# Mutating a nanobody against a Nocardia DUF3597 protein

The target is a DUF3597 domain-containing protein from Nocardia.

Target sequence: MTGNQSTSDNVDTSTAETTNADSNGTDDRLVASLREVGLSDRQIDGLARALDADGHVGQNGTFGPKVSGWLFRFRTEEATSVVAAVIALLTNHLGLPTTS

Starting nanobody, numbered sequentially along the chain: QVQLQESGGGLVQAGGSLRLSCAASGNTSIISIMGWYRQAPGKERELVASILSEEYTRYADSVKGRFTISRDNAKNTVYLQMNSLKPEDTAVYYCAANRKDPAYGGFSPPDKYDYWGQGTQVTVSS

Modelled complex:
Amino acid sequence: MTGNQSTSDNVDTSTAETTNADSNGTDDRLVASLREVGLSDRQIDGLARALDADGHVGQNGTFGPKVSGWLFRFRTEEATSVVAAVIALLTNHLGLPTTS
Amino acid sequence: QVQLQESGGGLVQAGGSLRLSCAASGNTSIISIMGWYRQAPGKERELVASILSEEYTRYADSVKGRFTISRDNAKNTVYLQMNSLKPEDTAVYYCAANRKDPAYGGFSPPDKYDYWGQGTQVTVSS
Repeated sequence: MTGNQSTSDNVDTSTAETTNADSNGTDDRLVASLREVGLSDRQIDGLARALDADGHVGQNGTFGPKVSGWLFRFRTEEATSVVAAVIALLTNHLGLPTTS
Repeated sequence: QVQLQESGGGLVQAGGSLRLSCAASGNTSIISIMGWYRQAPGKERELVASILSEEYTRYADSVKGRFTISRDNAKNTVYLQMNSLKPEDTAVYYCAANRKDPAYGGFSPPDKYDYWGQGTQVTVSS
């Protein structure tokens, strides 16, 4: 709600600071792609929290524990094609290896 | 090359308890998620409970609060503690596991259960 500017309210561009570039952690392109495949805002928020908790990195060639836990629940809530699309988006976002 | 063997089924009166076990053998390091499924006559097989790890478990709504899934990694065994059993819990209970799939980040598609046990009958009399 409130801005966090040295001046008050406007101002800075969306690229103002690297700390806000933590927005990179769940960057706008990922969010847009997740909406395109049909995730709700609640699902996207849950995934974003899991990504933040895992530090936006994978672990040993796969997802970290919080993203894995989110996927554990998510995979039972949606059609298989949606689950596969989300997994592909996440592997690309985290730089994880994919099958050839 | 993974085999699953269920045990612990039987006949029990309503309100009673049973504990099912599922021992995995073979190349168990490739197993990711394990679960219990059940099928009553004339009905489709349905998920009862599944476990990714001790922190992440899932239950069908009809069994929440009554059933508990757990896993003993040293024994490669998954358990289903079933309390407050009802006649509608009567079914064949199957243990199932999926394998790690690198194309799915170490998961598999939700409808692809690679390994299944033979099933154990649970009958709850009223």

Every structure and every effect on binding described here comes from computation, not from experiment.

## 1. Leu52 to Ile and Phe107 to Tyr

The binder's Leu52, in CDR2, rests against target Ser68 and Phe72, while its Phe107, in CDR3, meets target Phe63, Ser68 and Leu71. How does Leu52 to Ile with Phe107 to Tyr look for binding?

Poor; predicted binding deteriorates, and the starting design remains the reference, the best design so far. The mutant cannot be placed reliably on the target, so its contacts are unknown. Either the shifted branch or the added hydroxyl could disturb the fit.

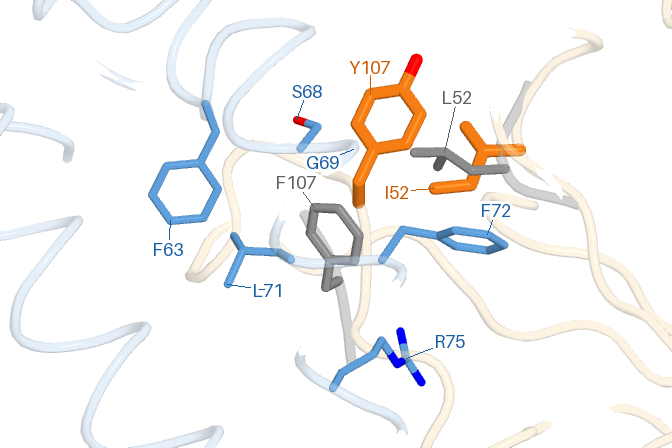
Leu52 to Ile and Phe107 to Tyr, overlaid on the reference pose, with old side chains gray, new ones orange and target residues, including Phe63, Ser68, Leu71 and Phe72, blue. Dashes in these pictures mark polar contacts in a single prediction; the text follows the consensus of the predictions, so the two can differ.

## 2. Ile33 to Tyr and Ile51 to Met

Ile33 in CDR1 lies against target Phe72 and Arg75, and Ile51 in CDR2 only grazes that Phe72. What do Ile33 to Tyr and Ile51 to Met do to the strength of the complex?

They are predicted to weaken it, and neither is kept. No dependable binding geometry emerges. Tyrosine may be too bulky here, but its effect cannot be separated from that of the methionine.

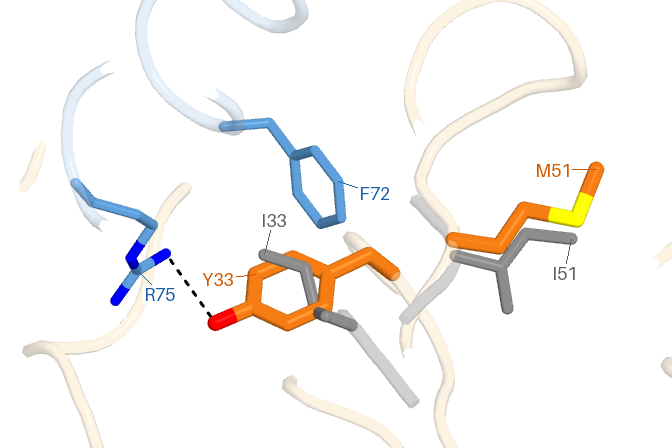
Ile33 to Tyr and Ile51 to Met, with target Phe72 and Arg75.

## 3. Arg58 to Tyr

Arg58 in CDR2 touches target Phe72 and Thr76 and forms a hydrogen bond with the threonine. Is it true that Arg58 to Tyr would impair recognition of the target?

Not true; predicted recognition stays about steady, and the reference stands. Tyr58 touches both residues without the hydrogen bond. Elsewhere, binder Gly105 gains a backbone hydrogen bond with target Phe63, and binder Tyr104 leaves target Ala84. The gains and losses may cancel.

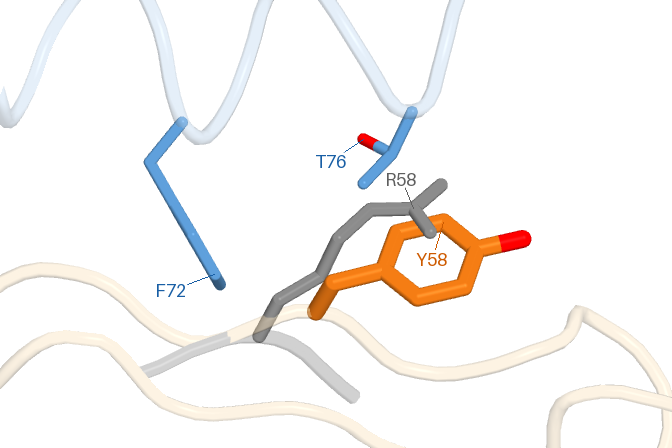
Arg58 to Tyr, with target Phe72 and Thr76.

## 4. Ile33 to Leu and Ser50 to Met

Binder Ile33 contacts target Phe72 and Arg75, and Ser50 in CDR2 sits against the same phenylalanine. Is the mutant with Ile33 to Leu and Ser50 to Met a weaker or stronger partner for the target?

Weaker, the prediction suggests, so both mutations are dropped. Its placement is too uncertain for contacts to explain the loss, though a long methionine in place of a small serine could crowd target Phe72.

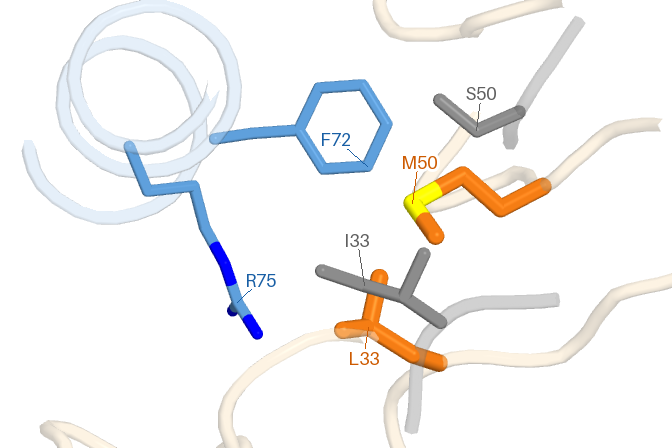
Ile33 to Leu and Ser50 to Met, with target Phe72 and Arg75.

## 5. Tyr56 to Arg and Arg58 to Lys

In CDR2, Tyr56 covers target Gly69 and Phe72, while Arg58 reaches target Phe72 and Thr76. How does Tyr56 to Arg with Arg58 to Lys look for binding?

Unfavorable; computed binding deteriorates, and the reference is unchanged. There is no trustworthy model of this complex. Trading a flat ring for a flexible, charged chain may spoil the packing, and the lysine could also contribute.

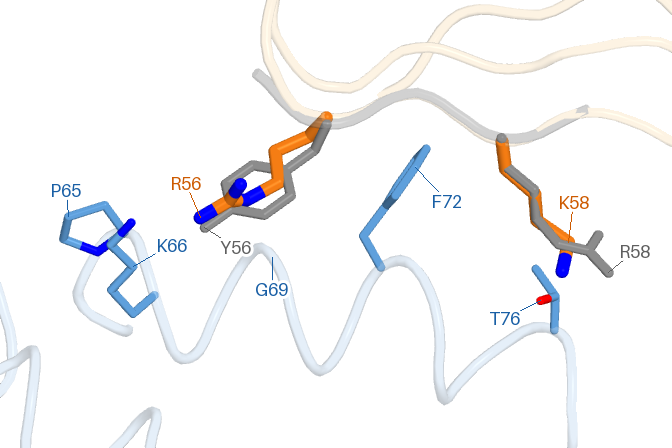
Tyr56 to Arg and Arg58 to Lys, overlaid on the reference pose, with target Gly69, Phe72 and Thr76.

## 6. Ser50 to Val and Tyr56 to Thr

Binder Ser50 and Tyr56 both border target Phe72, and the tyrosine also lies over target Gly69. What do Ser50 to Val and Tyr56 to Thr do to the strength of the complex?

They weaken it in the prediction and are discarded. The binding arrangement is unresolved. Threonine may be too short to replace the ring, or valine may fit badly where serine sits.

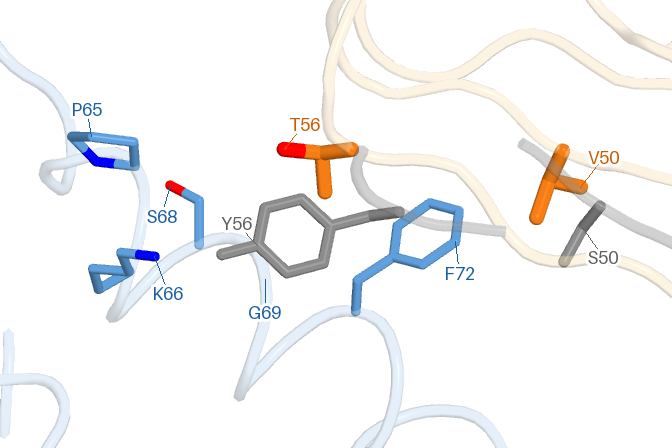
Ser50 to Val and Tyr56 to Thr, with target Ser68, Gly69 and Phe72.

## 7. Pro110 to Gly

Pro110 in CDR3 nestles against target Arg75, Thr80 and Val83. Is it true that Pro110 to Gly would impair recognition?

Not true; recognition is predicted to improve, and this mutant becomes the reference. The Gly110 backbone forms a hydrogen bond with target Arg75, binder Pro109 settles onto target Val83 and Ala84, and binder Gly105 bonds backbone to backbone with target Phe63. Some packing goes: binder Ile33, Tyr104 and Phe107 lose target Arg75, Ala84 and Ser68, respectively. Glycine allows backbone angles that proline forbids, which probably lets the loop seat itself better.

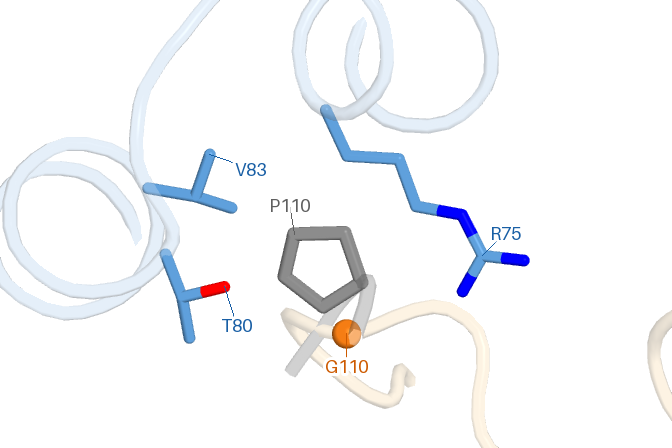
Pro110 to Gly, with target Arg75, Thr80 and Val83.

## 8. Asn98 to Gln

Asn98 in CDR3 only just reaches target Arg75. Is the Asn98 to Gln mutant a weaker or stronger partner?

Apparently neither, as modelled, and the reference keeps Asn98. The longer glutamine does form a hydrogen bond with target Arg75, but the cost of ordering and desolvating a polar side chain may offset it.

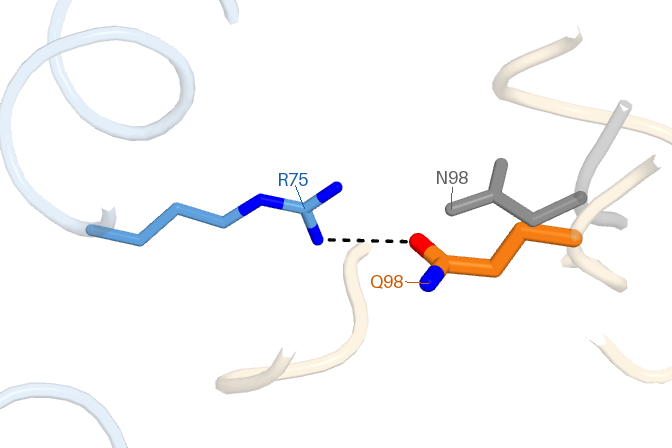
Asn98 to Gln, with target Arg75.

## 9. Thr57 to Gln

Thr57 in CDR2 has only marginal contact with target Phe72. How does Thr57 to Gln look for binding?

Unremarkable, with predicted binding essentially unchanged, so the mutation is not adopted. Gln57 likewise just brushes target Phe72, suggesting that this side chain contributes little to the interface.

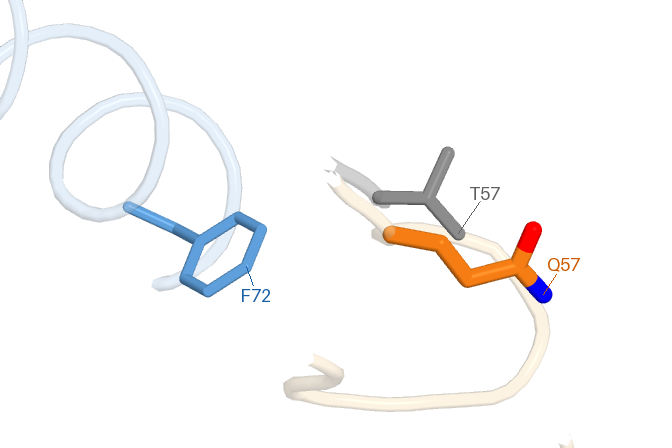
Thr57 to Gln, with target Phe72.

## 10. Phe107 to Tyr

In the current reference, binder Phe107 is surrounded by target Phe63, Leu71, Phe72, Arg75 and Ile87. What does Phe107 to Tyr alone do to the strength of the complex?

It weakens the computed complex, and Phe107 stays. The mutant has no reliable placement, as with mutant 1, which shares this mutation. The only addition is a hydroxyl, so this largely nonpolar pocket probably lacks the room or a hydrogen-bond partner for it.

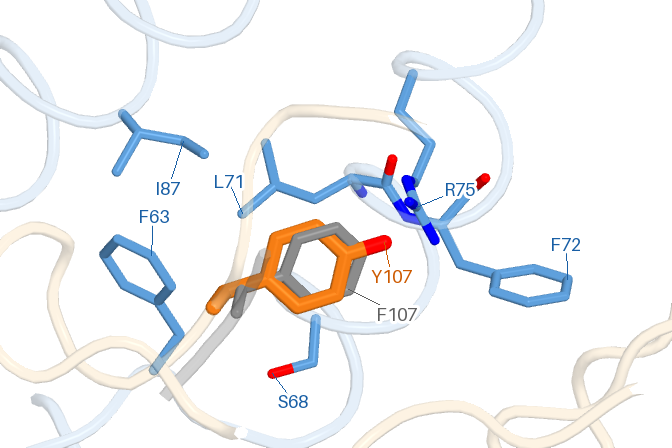
Phe107 to Tyr, with target Phe63, Leu71, Phe72, Arg75 and Ile87.

## 11. Asp111 to Arg

Asp111 in CDR3 forms a salt bridge with target Arg75. Is it true that Asp111 to Arg would impair recognition?

Not true; modelled recognition holds about level, and the reference stands. Arg111 forms a hydrogen bond with the backbone of target Arg75, while binder Ser108 loses its backbone bond to that residue. Since even charge reversal is tolerated, the salt bridge seems to be worth little, or else the new bond compensates.

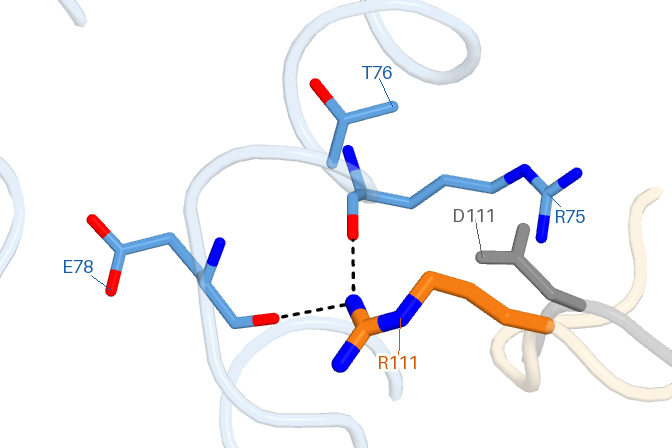
Asp111 to Arg, with target Arg75, Thr76 and Glu78.

## 12. Tyr104 to Leu

Tyr104 in CDR3 leans on Ile87, in a target helix. Is the Tyr104 to Leu mutant a weaker or stronger partner?

Stronger, by prediction, and Leu104 joins Gly110 in the reference. Leucine touches the same target Ile87, so the contacts alone do not explain the gain. A smaller, wholly nonpolar side chain may suit this aliphatic surface better.

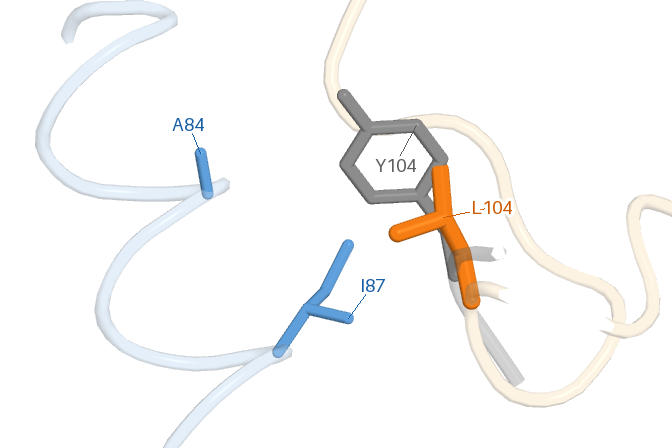
Tyr104 to Leu, with target Ala84 and Ile87.

## 13. Asn98 to Gln and Ser108 to Pro

Within CDR3, Asn98 skims target Arg75, and Ser108 bonds to it through the loop's backbone. How does Asn98 to Gln with Ser108 to Pro look for binding?

Very promising: predicted binding improves greatly, and both mutations enter the reference. Gln98 forms a hydrogen bond with target Arg75 and Pro108 preserves the backbone bond, although binder Pro109 loses contact with target Ile87. Glutamine alone makes little difference in mutant 8, which points to the proline or to the combination. Proline may hold the loop in its bound shape, reducing the cost of ordering it.

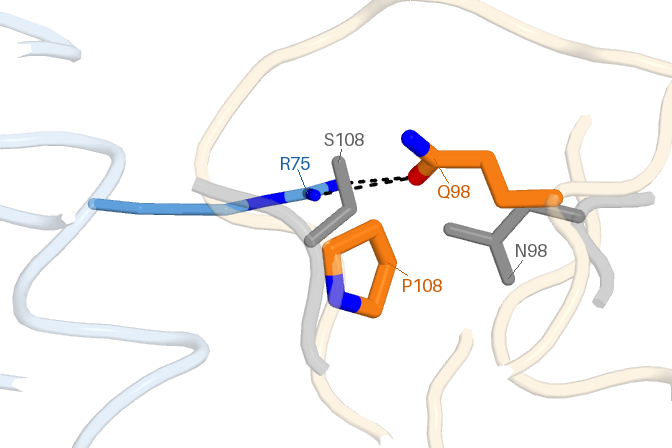
Asn98 to Gln and Ser108 to Pro, with target Arg75.

## 14. Asp111 to Asn

Binder Asp111 still pairs its charge with target Arg75. What does Asp111 to Asn do to the strength of the complex?

Nothing notable in the prediction, so the reference is unchanged. Asn111 makes no lasting contact with the target. Together with mutant 11, this suggests that the salt bridge adds little, perhaps because water competes for both charges.

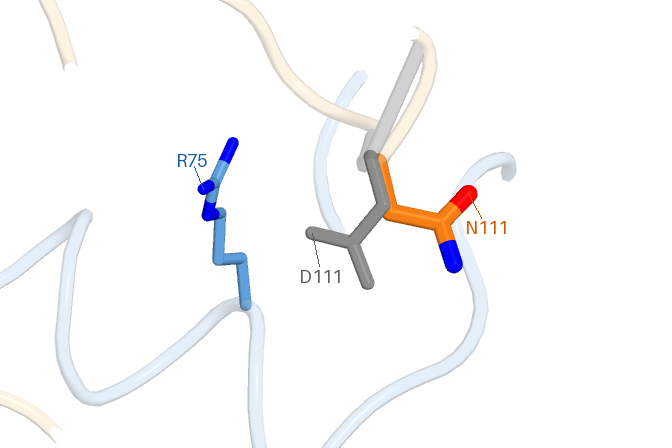
Asp111 to Asn, with target Arg75.

## 15. Ile33 to Thr and Gly105 to Phe

Binder Ile33 touches target Phe72, and Gly105 in CDR3 shares a backbone hydrogen bond with Phe63 in a target loop. Is it true that Ile33 to Thr with Gly105 to Phe would impair recognition?

True; recognition is predicted to be severely impaired, and neither mutation is kept. Thr33 still touches target Phe72. Phe105 spreads over target Gly61, Thr62, Phe63, Thr91 and Leu96, but the backbone bond is gone. Binder Leu104 and Phe107 gain target Ala84 and Ile87, respectively, while binder Ala103 loses target Thr99. Extra packing may not repay the loss of a close backbone approach, though the threonine could share the blame.

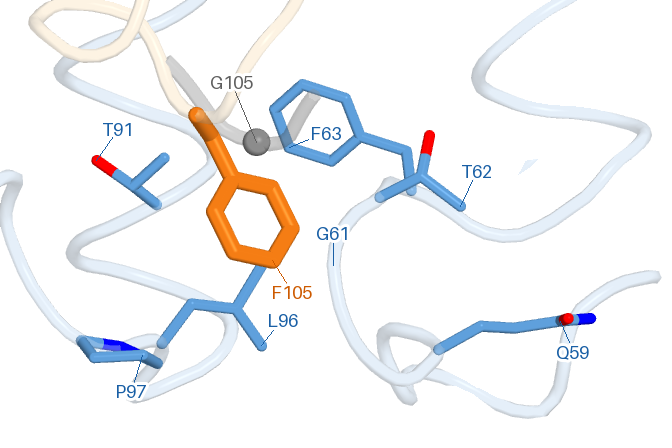
Gly105 to Phe, with target Gly61, Thr62, Phe63, Thr91 and Leu96.

## 16. Arg58 to Tyr and Asp111 to Phe

Binder Arg58 now lies along target Phe72 and Thr76, and binder Asp111 retains its salt bridge with target Arg75. Is the mutant with Arg58 to Tyr and Asp111 to Phe a weaker or stronger partner?

Stronger, the computation indicates, and it becomes the reference. Tyr58 keeps the same neighbors, Phe111 lies against target Arg75 and Thr76, and binder Pro109 regains target Ile87. Tyr58 alone is neutral in mutant 3, as are arginine and asparagine at position 111 in other mutants. The gain may therefore come from nonpolar packing by Phe111, possibly helped by having both new rings against target Thr76.

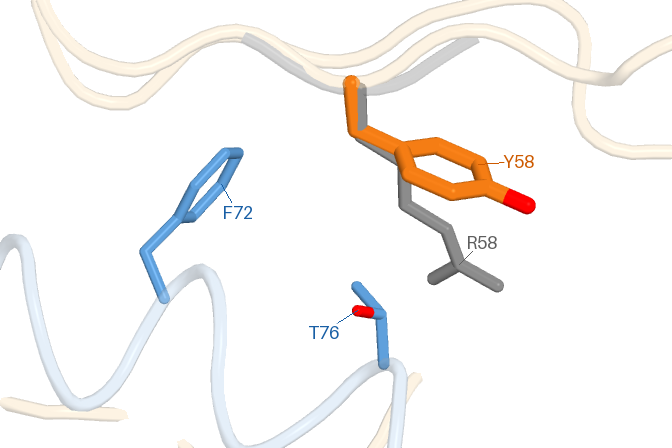
Arg58 to Tyr, with target Phe72 and Thr76.

## 17. Tyr56 to Gln

The ring of binder Tyr56 rests on target Gly69 and Phe72. How does Tyr56 to Gln look for binding?

Very poor; predicted binding deteriorates sharply, and Tyr56 stays. Gln56 keeps both contacts and adds a hydrogen bond to target Arg73. However, binder Gly105 loses its bond with target Phe63, and binder Ala103 and Phe107 lose target Thr99 and Ser68, respectively. A broad ring probably suits the flat patch that glycine leaves on the helix and helps position the whole binder. That also fits the losses in mutants 5 and 6.

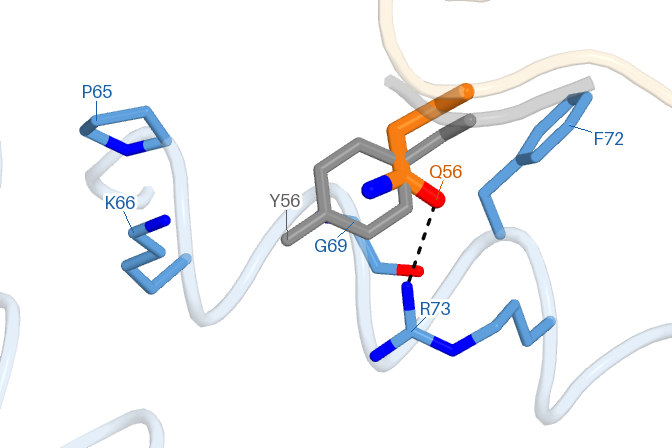
Tyr56 to Gln, with target Gly69, Phe72 and Arg73.

## 18. Pro108 to Arg

The backbone of binder Pro108 accepts a hydrogen bond from target Arg75. What does Pro108 to Arg do to the strength of the complex?

It greatly weakens the modelled complex, so Pro108 is retained. Arg108 only grazes target Arg75 and Ile87, the backbone bond disappears, and binder Phe107 loses target Ser68. The loop probably gives up proline's rigidity. Since serine can support the bond, arginine's bulk or its positive charge near target Arg75 may do further harm.

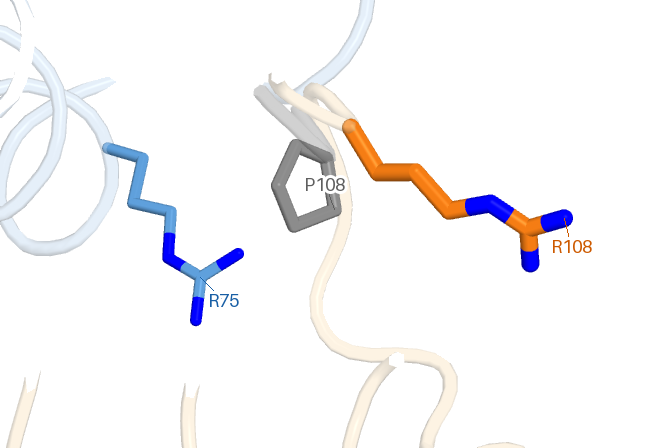
Pro108 to Arg, with target Arg75.

## The final design and what the target wants

The best design is mutant 16, which is predicted to bind far better than the starting nanobody and has a confidently modelled interface. It carries Arg58 to Tyr, Asn98 to Gln, Tyr104 to Leu, Ser108 to Pro, Pro110 to Gly and Asp111 to Phe.

Final sequence: QVQLQESGGGLVQAGGSLRLSCAASGNTSIISIMGWYRQAPGKERELVASILSEEYTYYADSVKGRFTISRDNAKNTVYLQMNSLKPEDTAVYYCAAQRKDPALGGFPPGFKYDYWGQGTQVTVSS

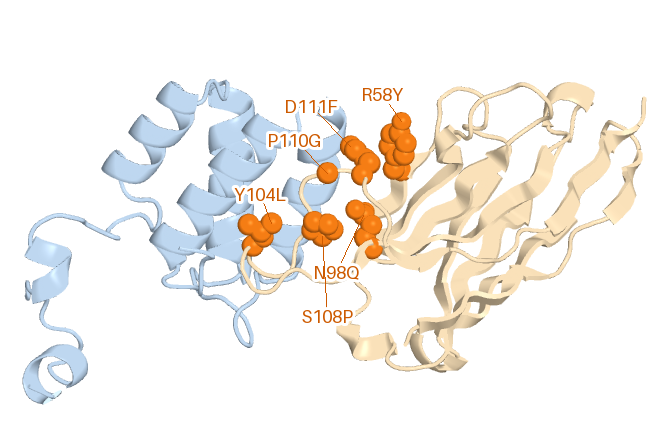
The whole final complex, with the target pale blue, the binder pale orange and the side chains that differ from the start as orange spheres.

The predictions favor a binder that surrounds target Phe72 with nonpolar and aromatic side chains, here Ile33, Leu52, Tyr56, Tyr58 and Phe107. The clearest preferences are for tyrosine at binder position 56, over target Gly69, and phenylalanine at 107, in the pocket lined by target Phe63, Leu71 and Ile87. Nearby, leucine at binder position 104 does better than tyrosine against target Ile87.

They also favor a CDR3 that presents its backbone to target Arg75, with a rigid proline at 108, an adaptable glycine at 110, and Pro109 between them resting on target Thr80, Val83, Ala84 and Ile87. Binder Gln98 and Phe111 complete the surroundings of that arginine, although each is part of a gain only in a paired mutation. Glycine at binder position 105 appears worth keeping for its backbone bond with target Phe63.

The predictions argue against a hydroxyl on binder Phe107, loss of the ring at 56 and arginine at 108. Less certainly, since the evidence comes from paired mutations, they disfavor bulk at 105 and changes to binder Ile33 and Ser50. Side-chain hydrogen bonds and the salt bridge to target Arg75 bring little predicted benefit by themselves, and loop shape and well-fitted nonpolar packing appear to matter more.